Editing a minibinder against a Sphingosinicella N-acetyltransferase

The target is an N-acetyltransferase from Sphingosinicella.

Target sequence: MIADARDAEAAGAIIARAFHDDPVNRWVFGSRPMAPTFTALARHLYLVRGFGHVAGADGATLWLMNARDKDAGLIATLKVAGALGLSAGLGAMRRGLALDAVFSKAHPPQPHAFLFAVGVVPEAQGKGLGGALIRAGLQRVDAAGLPCYLESTKERNLPLYRHFGFQDLPRLEAPRGCPPVWPMWRPARAA

Starting binder sequence: MTDAEVLHAFFKVAFRAWYRENVGDDLAAFERDWNTNSPALQRFRRTMLEGFGIDLNERGELR

A model of the two together, with the target as the first chain:
């Protein structure tokens, strides 16, 4: 059952579990916990300015209808970076800052929605939950007539995103030592 | 990067977030104001000290 995400800790925990073996997130966090940072992102940015969905305890997504809302204010910036630094250390903060700089420049200039994260916990993968979560969010994006942007950190997910109409963009020049990132663009649906 | 350098880079990010809320969205102006002891940077430093107990010098470095 797909429901609105209302609990930042629950969404953050699901995403952290889903990203445990994610190459890019592993590069940022090393062996340190991810859940405090994804909880802070949900609590102070994505569930405040955007929205999310959950599939029980098995899957979660976080979105913005206006990608410019990614540029959080001072308080949210301090809360998210604080969570990252306190839970994962200054090394993770350095790598996270480097990655954020690359991602911020990669957003296309046209107004667009943004799929920040889609995560399905390992034991629930292969059951279509990711697709169901993406479909639920895209219904809202399509009702608004917006294109949508995402940055995939896993090459194996590209066919799923292509199924939903996302088109490959040139690969990002990731920070030195960071695994590849695949930006993708979904044109607005015709009415 | 040293710990001090990481924190310095972070406070530039924090200044940009504050700058958008309080001054404007012009990147060139932001860069100039970060790289000088501008009135905007002085205001930000005061906000950080008074609001969060974070004492930054005129270059945006943690004391």
């Amino acid at each position: 059952m797909i429901a609105d995400a209302r609990d930042a800790e629950a969404a953050g925990a699901i995403i952290a579990r889903a990203f445990h073996d994610d190459p890019v997130n592993r590069w940022v966090f090393g062996s340190r916990p991810m859940a405090p940072t994804f909880t802070a992102l949900a609590r102070h940015l994505y569930l405040v300015r955007g929205f999310g969905h959950v599939a029980g305890a098995d899957g979660a997504t976080l979105w913005l209808m206006n990608a410019r809302d990614k540029d959080a204010g001072l308080i949210a910036t301090l809360k998210v970076a604080g969570a990252l630094g306190l839970s994962a250390g200054l090394g993770a903060m350095r790598r996270g800052l480097a990655l954020d700089a690359v991602f911020s420049k990669a957003h296309p200039p046209q107004p667009h929605a943004f799929l920040f994260a889609v995560g399905v916990v390992p034991e629930a993968q292969g059951k279509g939950l990711g697709g169901a979560l993406i479909r639920a969010g895209l219904q809202r994006v399509d009702a608004a007539g917006l294109p949508c942007y995402l940055e995939s950190t896993k090459e194996r997910n590209l066919p799923l995103y292509r199924h939903f109409g996302f088109q490959d963009l040139p690969r990002l020049e990731a920070p030195r030592g960071c695994p590849p990132v695949w930006p993708m663009w979904r044109p607005a649906r015709a009415a | 990067m040293t710990d001090a350098e990481v924190l310095h880079a972070f406070f530039k990010v924090a200044f940009r977030a504050w700058y958008r809320e309080n001054v404007g969205d012009d990147l060139a102006a932001f860069e100039r104001d970060w790289n000088t002891n501008s009135p905007a940077l002085q205001r930000f430093r005061r906000t950080m000290l008074e609001g969060f107990g974070i004492d930054l010098n005129e270059r945006g470095e943690l004391r």

Every structure and every effect on binding described here is a computed prediction, not a measurement.

1. Does V13K strengthen the binder's predicted hold on the target? No, it stays roughly where it was. Val13, in the binder's first helix, rests against the target's Leu97. The longer lysine keeps that contact, reaches the target's Thr77 and forms a salt bridge with its Asp100. Burying charges costs them contact with water, which may offset the new pairing. The starting sequence remains the working design.

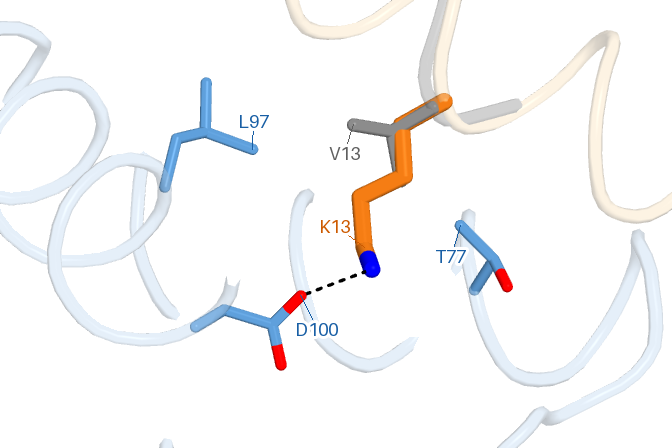
V13K beside the target's Thr77, Leu97 and Asp100, with the old side chain in gray, the new one in orange and target residues in blue. Only one of the repeated predictions is pictured each time, with dashes for its possible hydrogen bonds; some don't hold up in repeat predictions, and the text doesn't count them.

2. Is R20E/M48E harmful or helpful to predicted binding? Very harmful, apparently. Arg20 in the first helix forms a salt bridge with the target's Asp71, while Met48 in the third lies against the target's Leu74 and Leu78. The mutant cannot be placed reliably on the target. One glutamate would face a like charge and the other a greasy surface, so either could be responsible. Both edits are dropped.

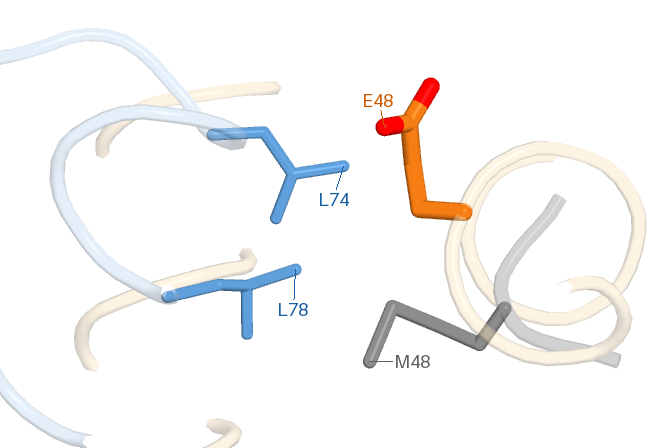
M48E near the target's Leu74 and Leu78, with the mutant overlaid on the working design's pose.

3. Would you expect V6L/F10M to push the computed affinity up or down? Down, a long way. In the first helix, Val6 fits against the target's Leu90, Met93 and Arg94, and Phe10 against its Leu78, Ala81 and Met93. Both replacements are hydrophobic, yet the mutant has no dependable binding position. Shape probably matters here as well as greasiness, though the pair does not reveal which edit fits badly. Neither is kept.

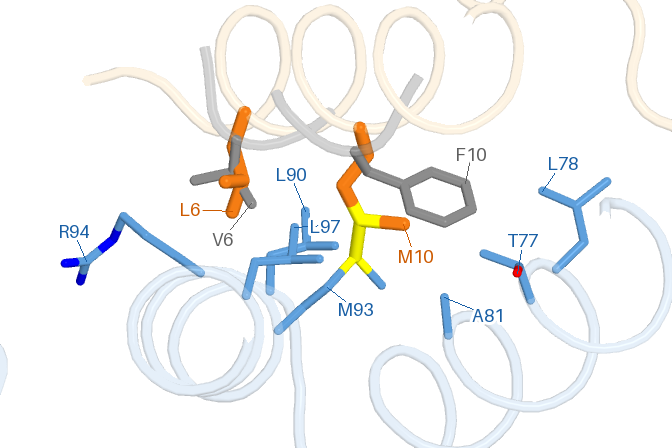
V6L/F10M among target residues including Leu78, Ala81, Leu90, Met93 and Arg94.

4. Can the R20N/F52Y mutant out-bind the working design in the prediction? No, it falls far short. The short, neutral Asn20 only grazes the target's Asp71, where arginine made a salt bridge. In the third helix, Tyr52 meets the target's Leu78 just as phenylalanine did, but brings a hydroxyl to a nonpolar patch. The lost reach at 20, the added polarity at 52, or both may be costly. The working design stands.

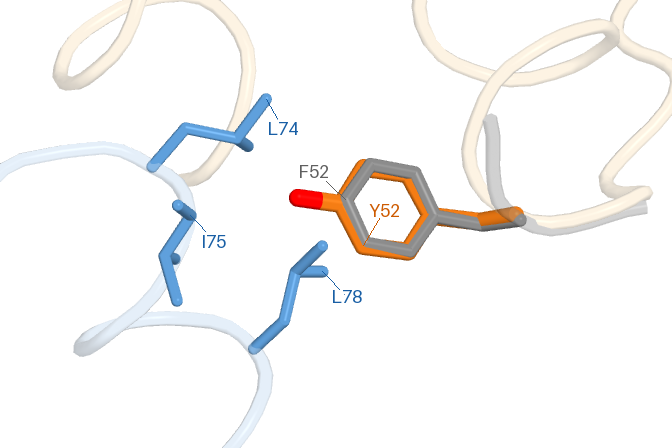
F52Y beside the target's Leu74, Ile75 and Leu78.

5. Is D3N expected to make this binder stickier to the target? Yes, stickier. Near the start of the first helix, Asp3 touches the target's Leu90, and asparagine does the same without the charge. Further along, the binder's Phe10 picks up a contact with the target's Thr77. A small adjustment in how the helix sits may contribute, but the contact at position 3 does not itself explain the gain. This mutant becomes the working design.

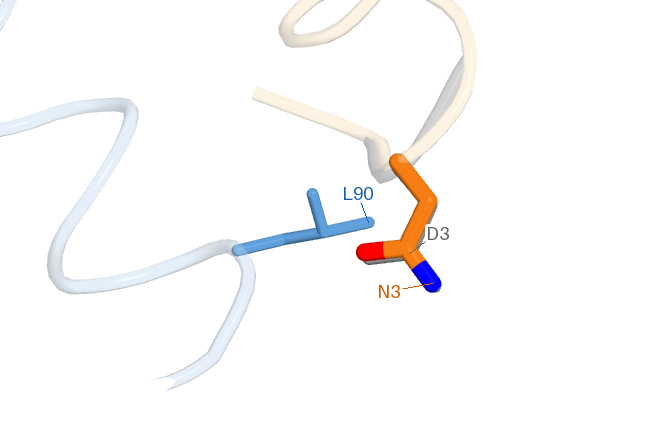
D3N next to the target's Leu90.

6. Does N3P/F44H strengthen the modelled grip on the target? No, it gets much weaker. Asn3 lies against the target's Leu90, and Phe44 in the third helix just brushes the target's Leu74. After the edits, it is unclear where the binder would sit. Proline restricts the backbone and may alter the start of the first helix, while histidine puts polar atoms where a hydrophobic ring may support the fold. The pair is discarded.

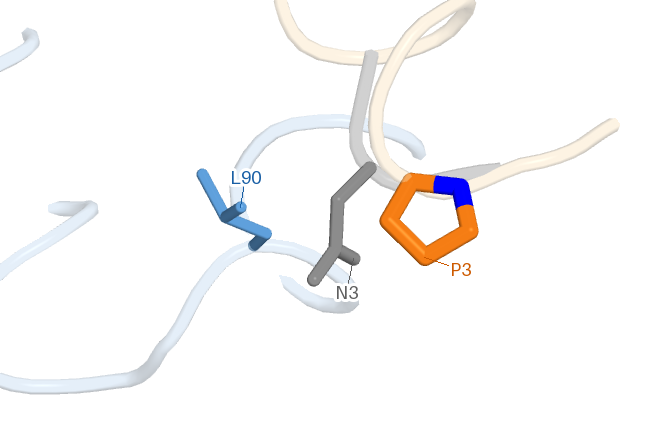
N3P near the target's Leu90, with the mutant superimposed on the working design's pose.

7. Does A14G/E21W help or harm predicted binding? It appears to do great harm. In the first helix, Ala14 lightly touches the target's Leu74, Thr77 and Leu78, while Glu21 rests on the target's Gly73 and hydrogen-bonds to the backbone of its Leu74. No trustworthy arrangement emerges for the mutant. Glycine tends to loosen a helix, and bulky tryptophan cannot accept a hydrogen bond as glutamate does, so both are suspects. Neither goes forward.

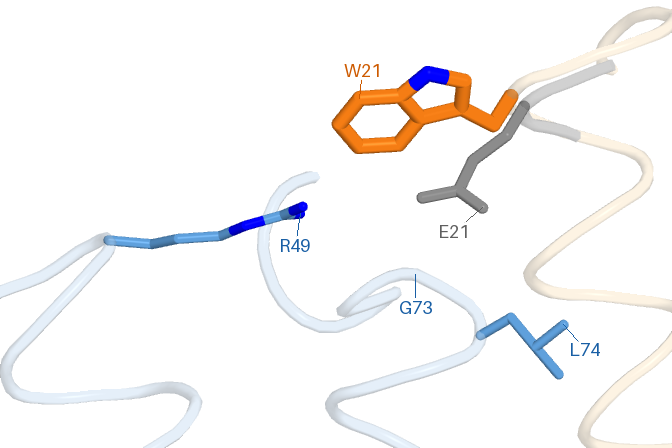
E21W beside the target's Arg49, Gly73 and Leu74.

8. Which way does A17G/F52L move the expected affinity, up or down? Sharply down. Ala17 in the first helix sits against the target's Gly73, and Phe52 in the third covers the target's Leu78. The mutant lacks a convincing docked position. Both edits remove nonpolar surface, and glycine also makes the helix more flexible, which plausibly spoils a close fit. Their shares cannot be separated, and the working design keeps both residues.

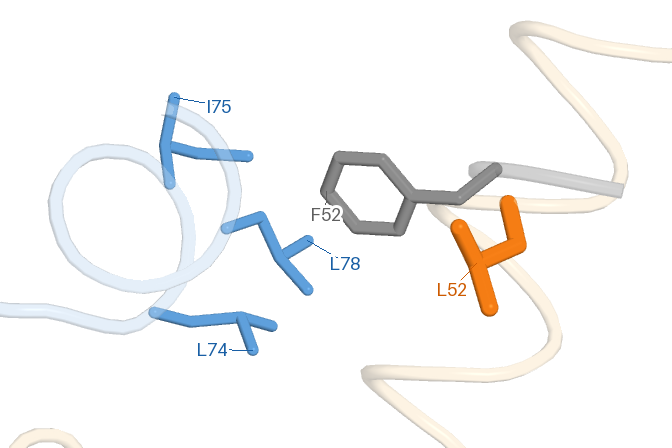
F52L near the target's Leu74, Ile75 and Leu78.

9. Is the F10M/V13K mutant predicted to out-bind the working design? Yes, it is. Phe10 touches the target's Thr77, Leu78, Ala81 and Met93, of which the slimmer methionine keeps only Ala81 and Met93. Lys13 gives up valine's contact with the target's Leu97, meets its Thr77 and forms a salt bridge with its Asp100. Elsewhere, the binder's Val6 leaves the target's Leu90, and Glu21 loses its firm contact with the target's Gly73 and its backbone hydrogen bond to Leu74. V13K alone made little difference in the starting sequence, and F10M fared badly alongside V6L, so context seems to matter. Perhaps flexible methionine lets the helix settle in a way that suits lysine. Both edits join the working design.

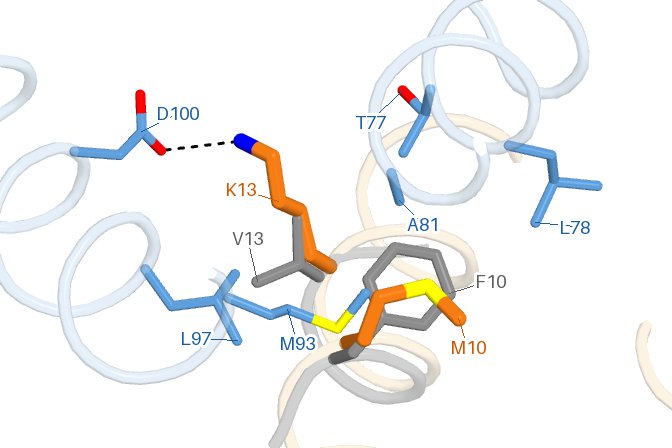
F10M/V13K with the target's Thr77, Leu78, Ala81, Met93, Leu97 and Asp100.

10. Does L27A make the modelled binder stickier? No, less sticky. Position 27 is in the binder's second helix, where neither leucine nor alanine makes lasting contact with the target. The binder's Glu21 even gains a salt bridge with the target's Arg49, so the contacts do not account for the decline. Leucine may help hold the binder's own helices in place, and it stays.

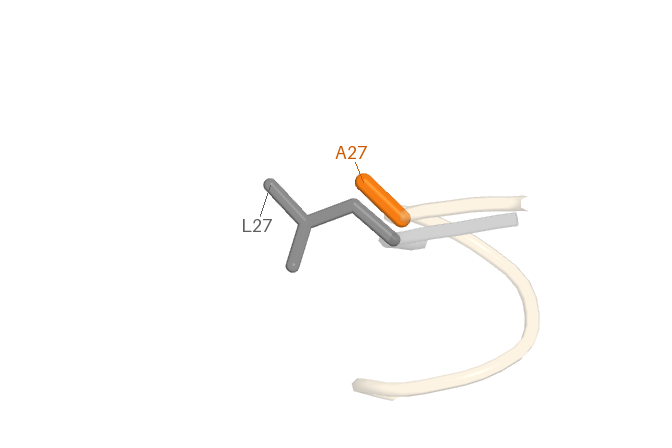
L27A, with no target residue near enough to be shown.

11. Does K13I tighten the binder's computed hold on the target? No, it weakens it greatly. Isoleucine gives up lysine's contact with the target's Thr77 and the salt bridge with its Asp100, lying against the target's Leu97 instead. The binder's Phe44 also comes to rest on the target's Leu74. A branched, wholly nonpolar side chain seems a poor match for position 13 in this design, although the similar valine did as well as lysine when Phe10 was present. Lys13 is retained.

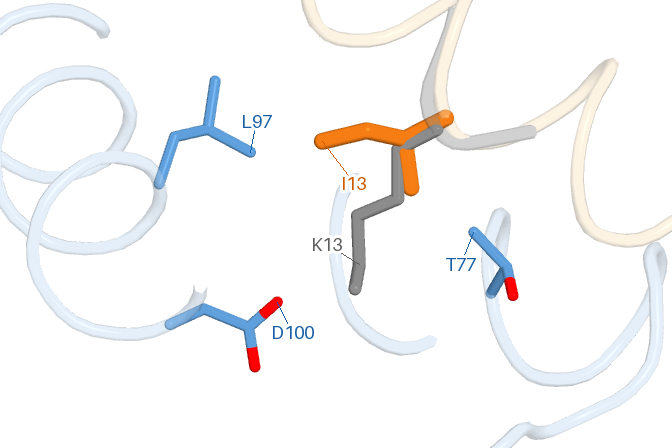
K13I beside the target's Thr77, Leu97 and Asp100.

12. Is E21Q harmful or helpful in the prediction? Harmful, apparently. In the working design, Glu21 makes only glancing contact with the target's Arg49, Gly73 and Leu74. Glutamine does likewise and also brushes the target's Ala72. The two side chains are nearly the same shape, so the likely difference is charge: glutamate can be attracted to Arg49 even without a stable salt bridge. The edit is left behind.

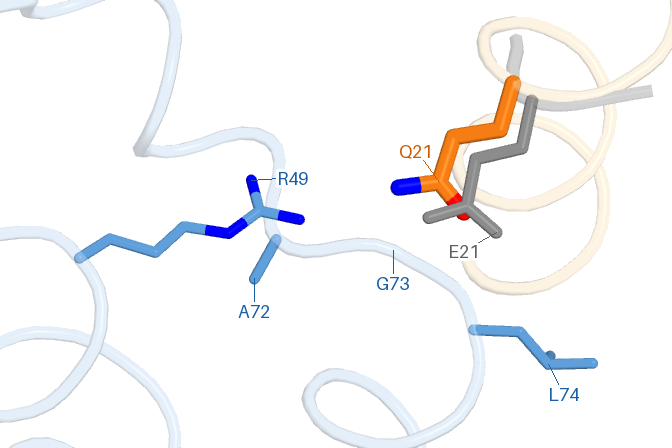
E21Q near the target's Arg49, Ala72, Gly73 and Leu74.

13. In your view, does P39E raise or lower the predicted affinity? Neither, it seems. Position 39, in the third helix, has no persistent contact with the target as proline or as glutamate. Elsewhere, the binder's Val6 regains the target's Leu90, and its Arg20 loses the salt bridge with the target's Asp71. These shifts may cancel, or each may matter little. The working design keeps Pro39.

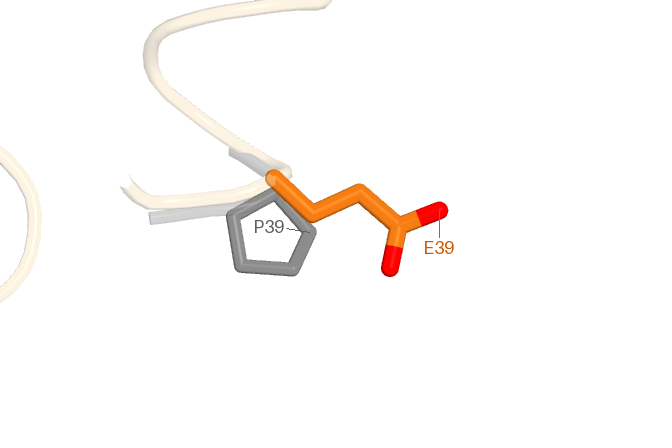
P39E, with no target residue close enough to appear.

14. Can the K13H mutant beat the working design in computed binding? No, they roughly tie. Histidine loses the contact with the target's Thr77 and the salt bridge with its Asp100, and leans on the target's Leu97, while the binder's Val6 recovers the target's Leu90. The salt bridge therefore looks dispensable. Isoleucine also reached Leu97 and did far worse, which suggests that, alongside Met10, position 13 prefers some polarity or no branching next to the backbone. Lys13 stays.

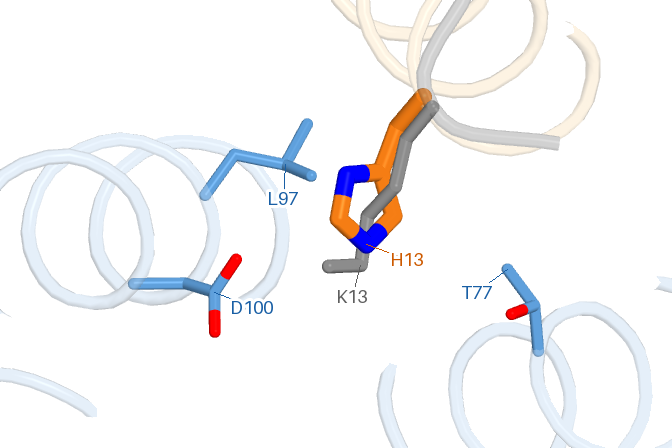
K13H with the target's Thr77, Leu97 and Asp100.

15. Is N3D/H8R predicted to make the binder stickier? Yes, it is. Position 3 returns to aspartate and still touches the target's Leu90. Position 8, also in the first helix, makes no regular contact with the target as histidine or arginine. Meanwhile, the binder's Arg20 trades its salt bridge with the target's Asp71 for a hydrogen bond to the backbone of the target's Ala72. Arginine generally favors a helix more than histidine does, and the opposite edit at position 3 helped earlier, but neither edit is tested alone in this background, so the credit remains open. Both enter the working design.

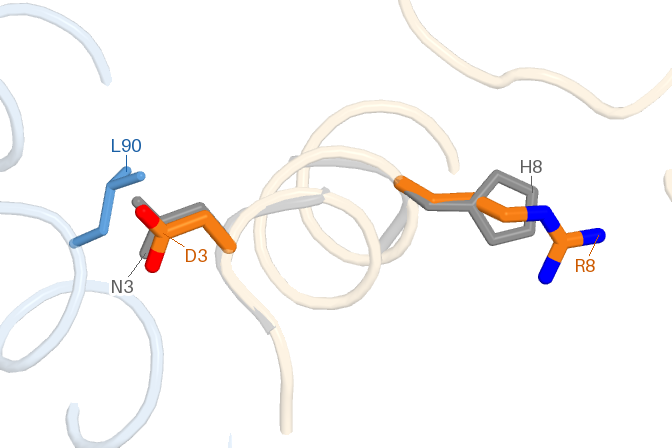
N3D/H8R, shown with the target's Leu90.

16. Does A14L/M48L strengthen predicted binding to the target? No, it becomes far weaker. Ala14 skims the target's Leu74, Thr77 and Leu78, and Met48 nestles against the same two leucines. The mutant finds no well-defined place on the target. Leucine may overfill the space at 14, or fail to follow methionine's flexible shape at 48. Both edits are set aside.

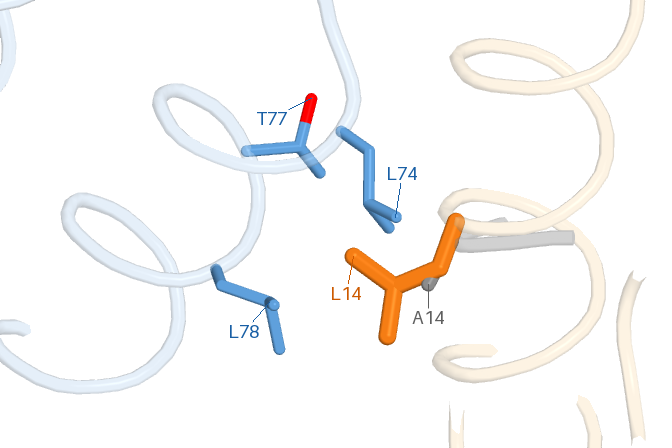
A14L facing the target's Leu74, Thr77 and Leu78.

17. Does E31R/G51E help or harm the modelled binding? Neither, apparently. Position 31 in the second helix and position 51 in the third have no sustained contact with the target, before or after. The new charges presumably face the solvent, where they have little effect on the interface. The working design is unchanged.

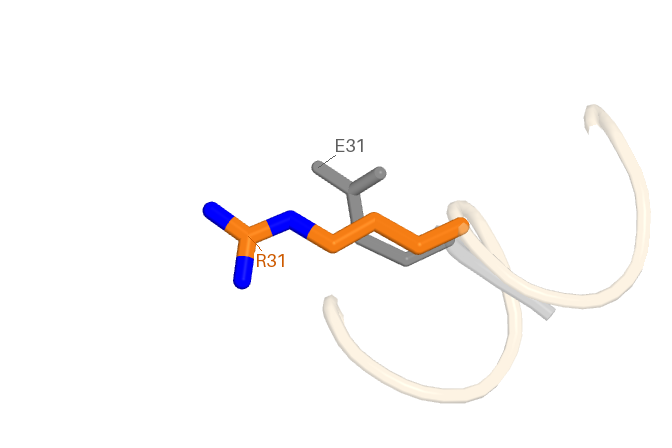
E31R, with no target residue within drawing distance.

The best design overall is the mutant from trial 15, which differs from the start by H8R/F10M/V13K. It is predicted to bind far better than the starting design, and its interface is modelled with confidence.

Final binder sequence: MTDAEVLRAMFKKAFRAWYRENVGDDLAAFERDWNTNSPALQRFRRTMLEGFGIDLNERGELR

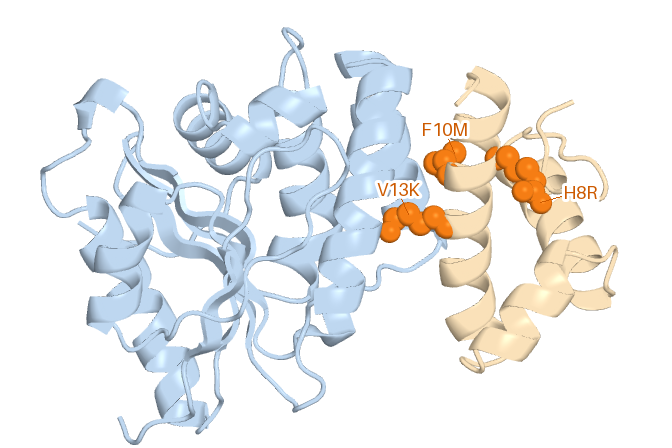
The whole final complex, with the target in pale blue, the binder in pale orange and the side chains that differ from the start as orange spheres.

The predictions favor a binder that covers this target's hydrophobic helical surface with closely fitted side chains. The binder's Met1, Asp3, Val6, Leu7 and Met10 lie along the patch formed by the target's Ala81, Leu90, Met93 and Arg94. Its Trp18, Met48 and Phe52 together cover the target's Leu74 and Leu78, with small alanines at 14 and 17 where the partners come close. Met1, Leu7 and Trp18 are never edited, so the case for them rests on contacts alone.

Around that core, the predictions favor polar side chains. With methionine at 10, the binder's position 13 suits lysine, which reaches the target's Asp100, or histidine, but not isoleucine. Arg20 lies against the target's Asp71 and bonds to the backbone of its Ala72, and position 21 does better with a negative charge near the target's Arg49. Away from the target, Leu27 appears worth keeping, while positions 31, 39 and 51 tolerate the charged residues tried.

The changes to avoid, on these predictions, are charged or polar groups against the target's Leu74 and Leu78, glycine in the contacting helix, and reshaping the binder's positions 6, 14, 48 or 52, even with another hydrophobic residue. Those warnings all come from paired edits, so they are less certain for any single position. An added salt bridge is no guarantee of better predicted binding, and an edit is best judged together with its neighbors.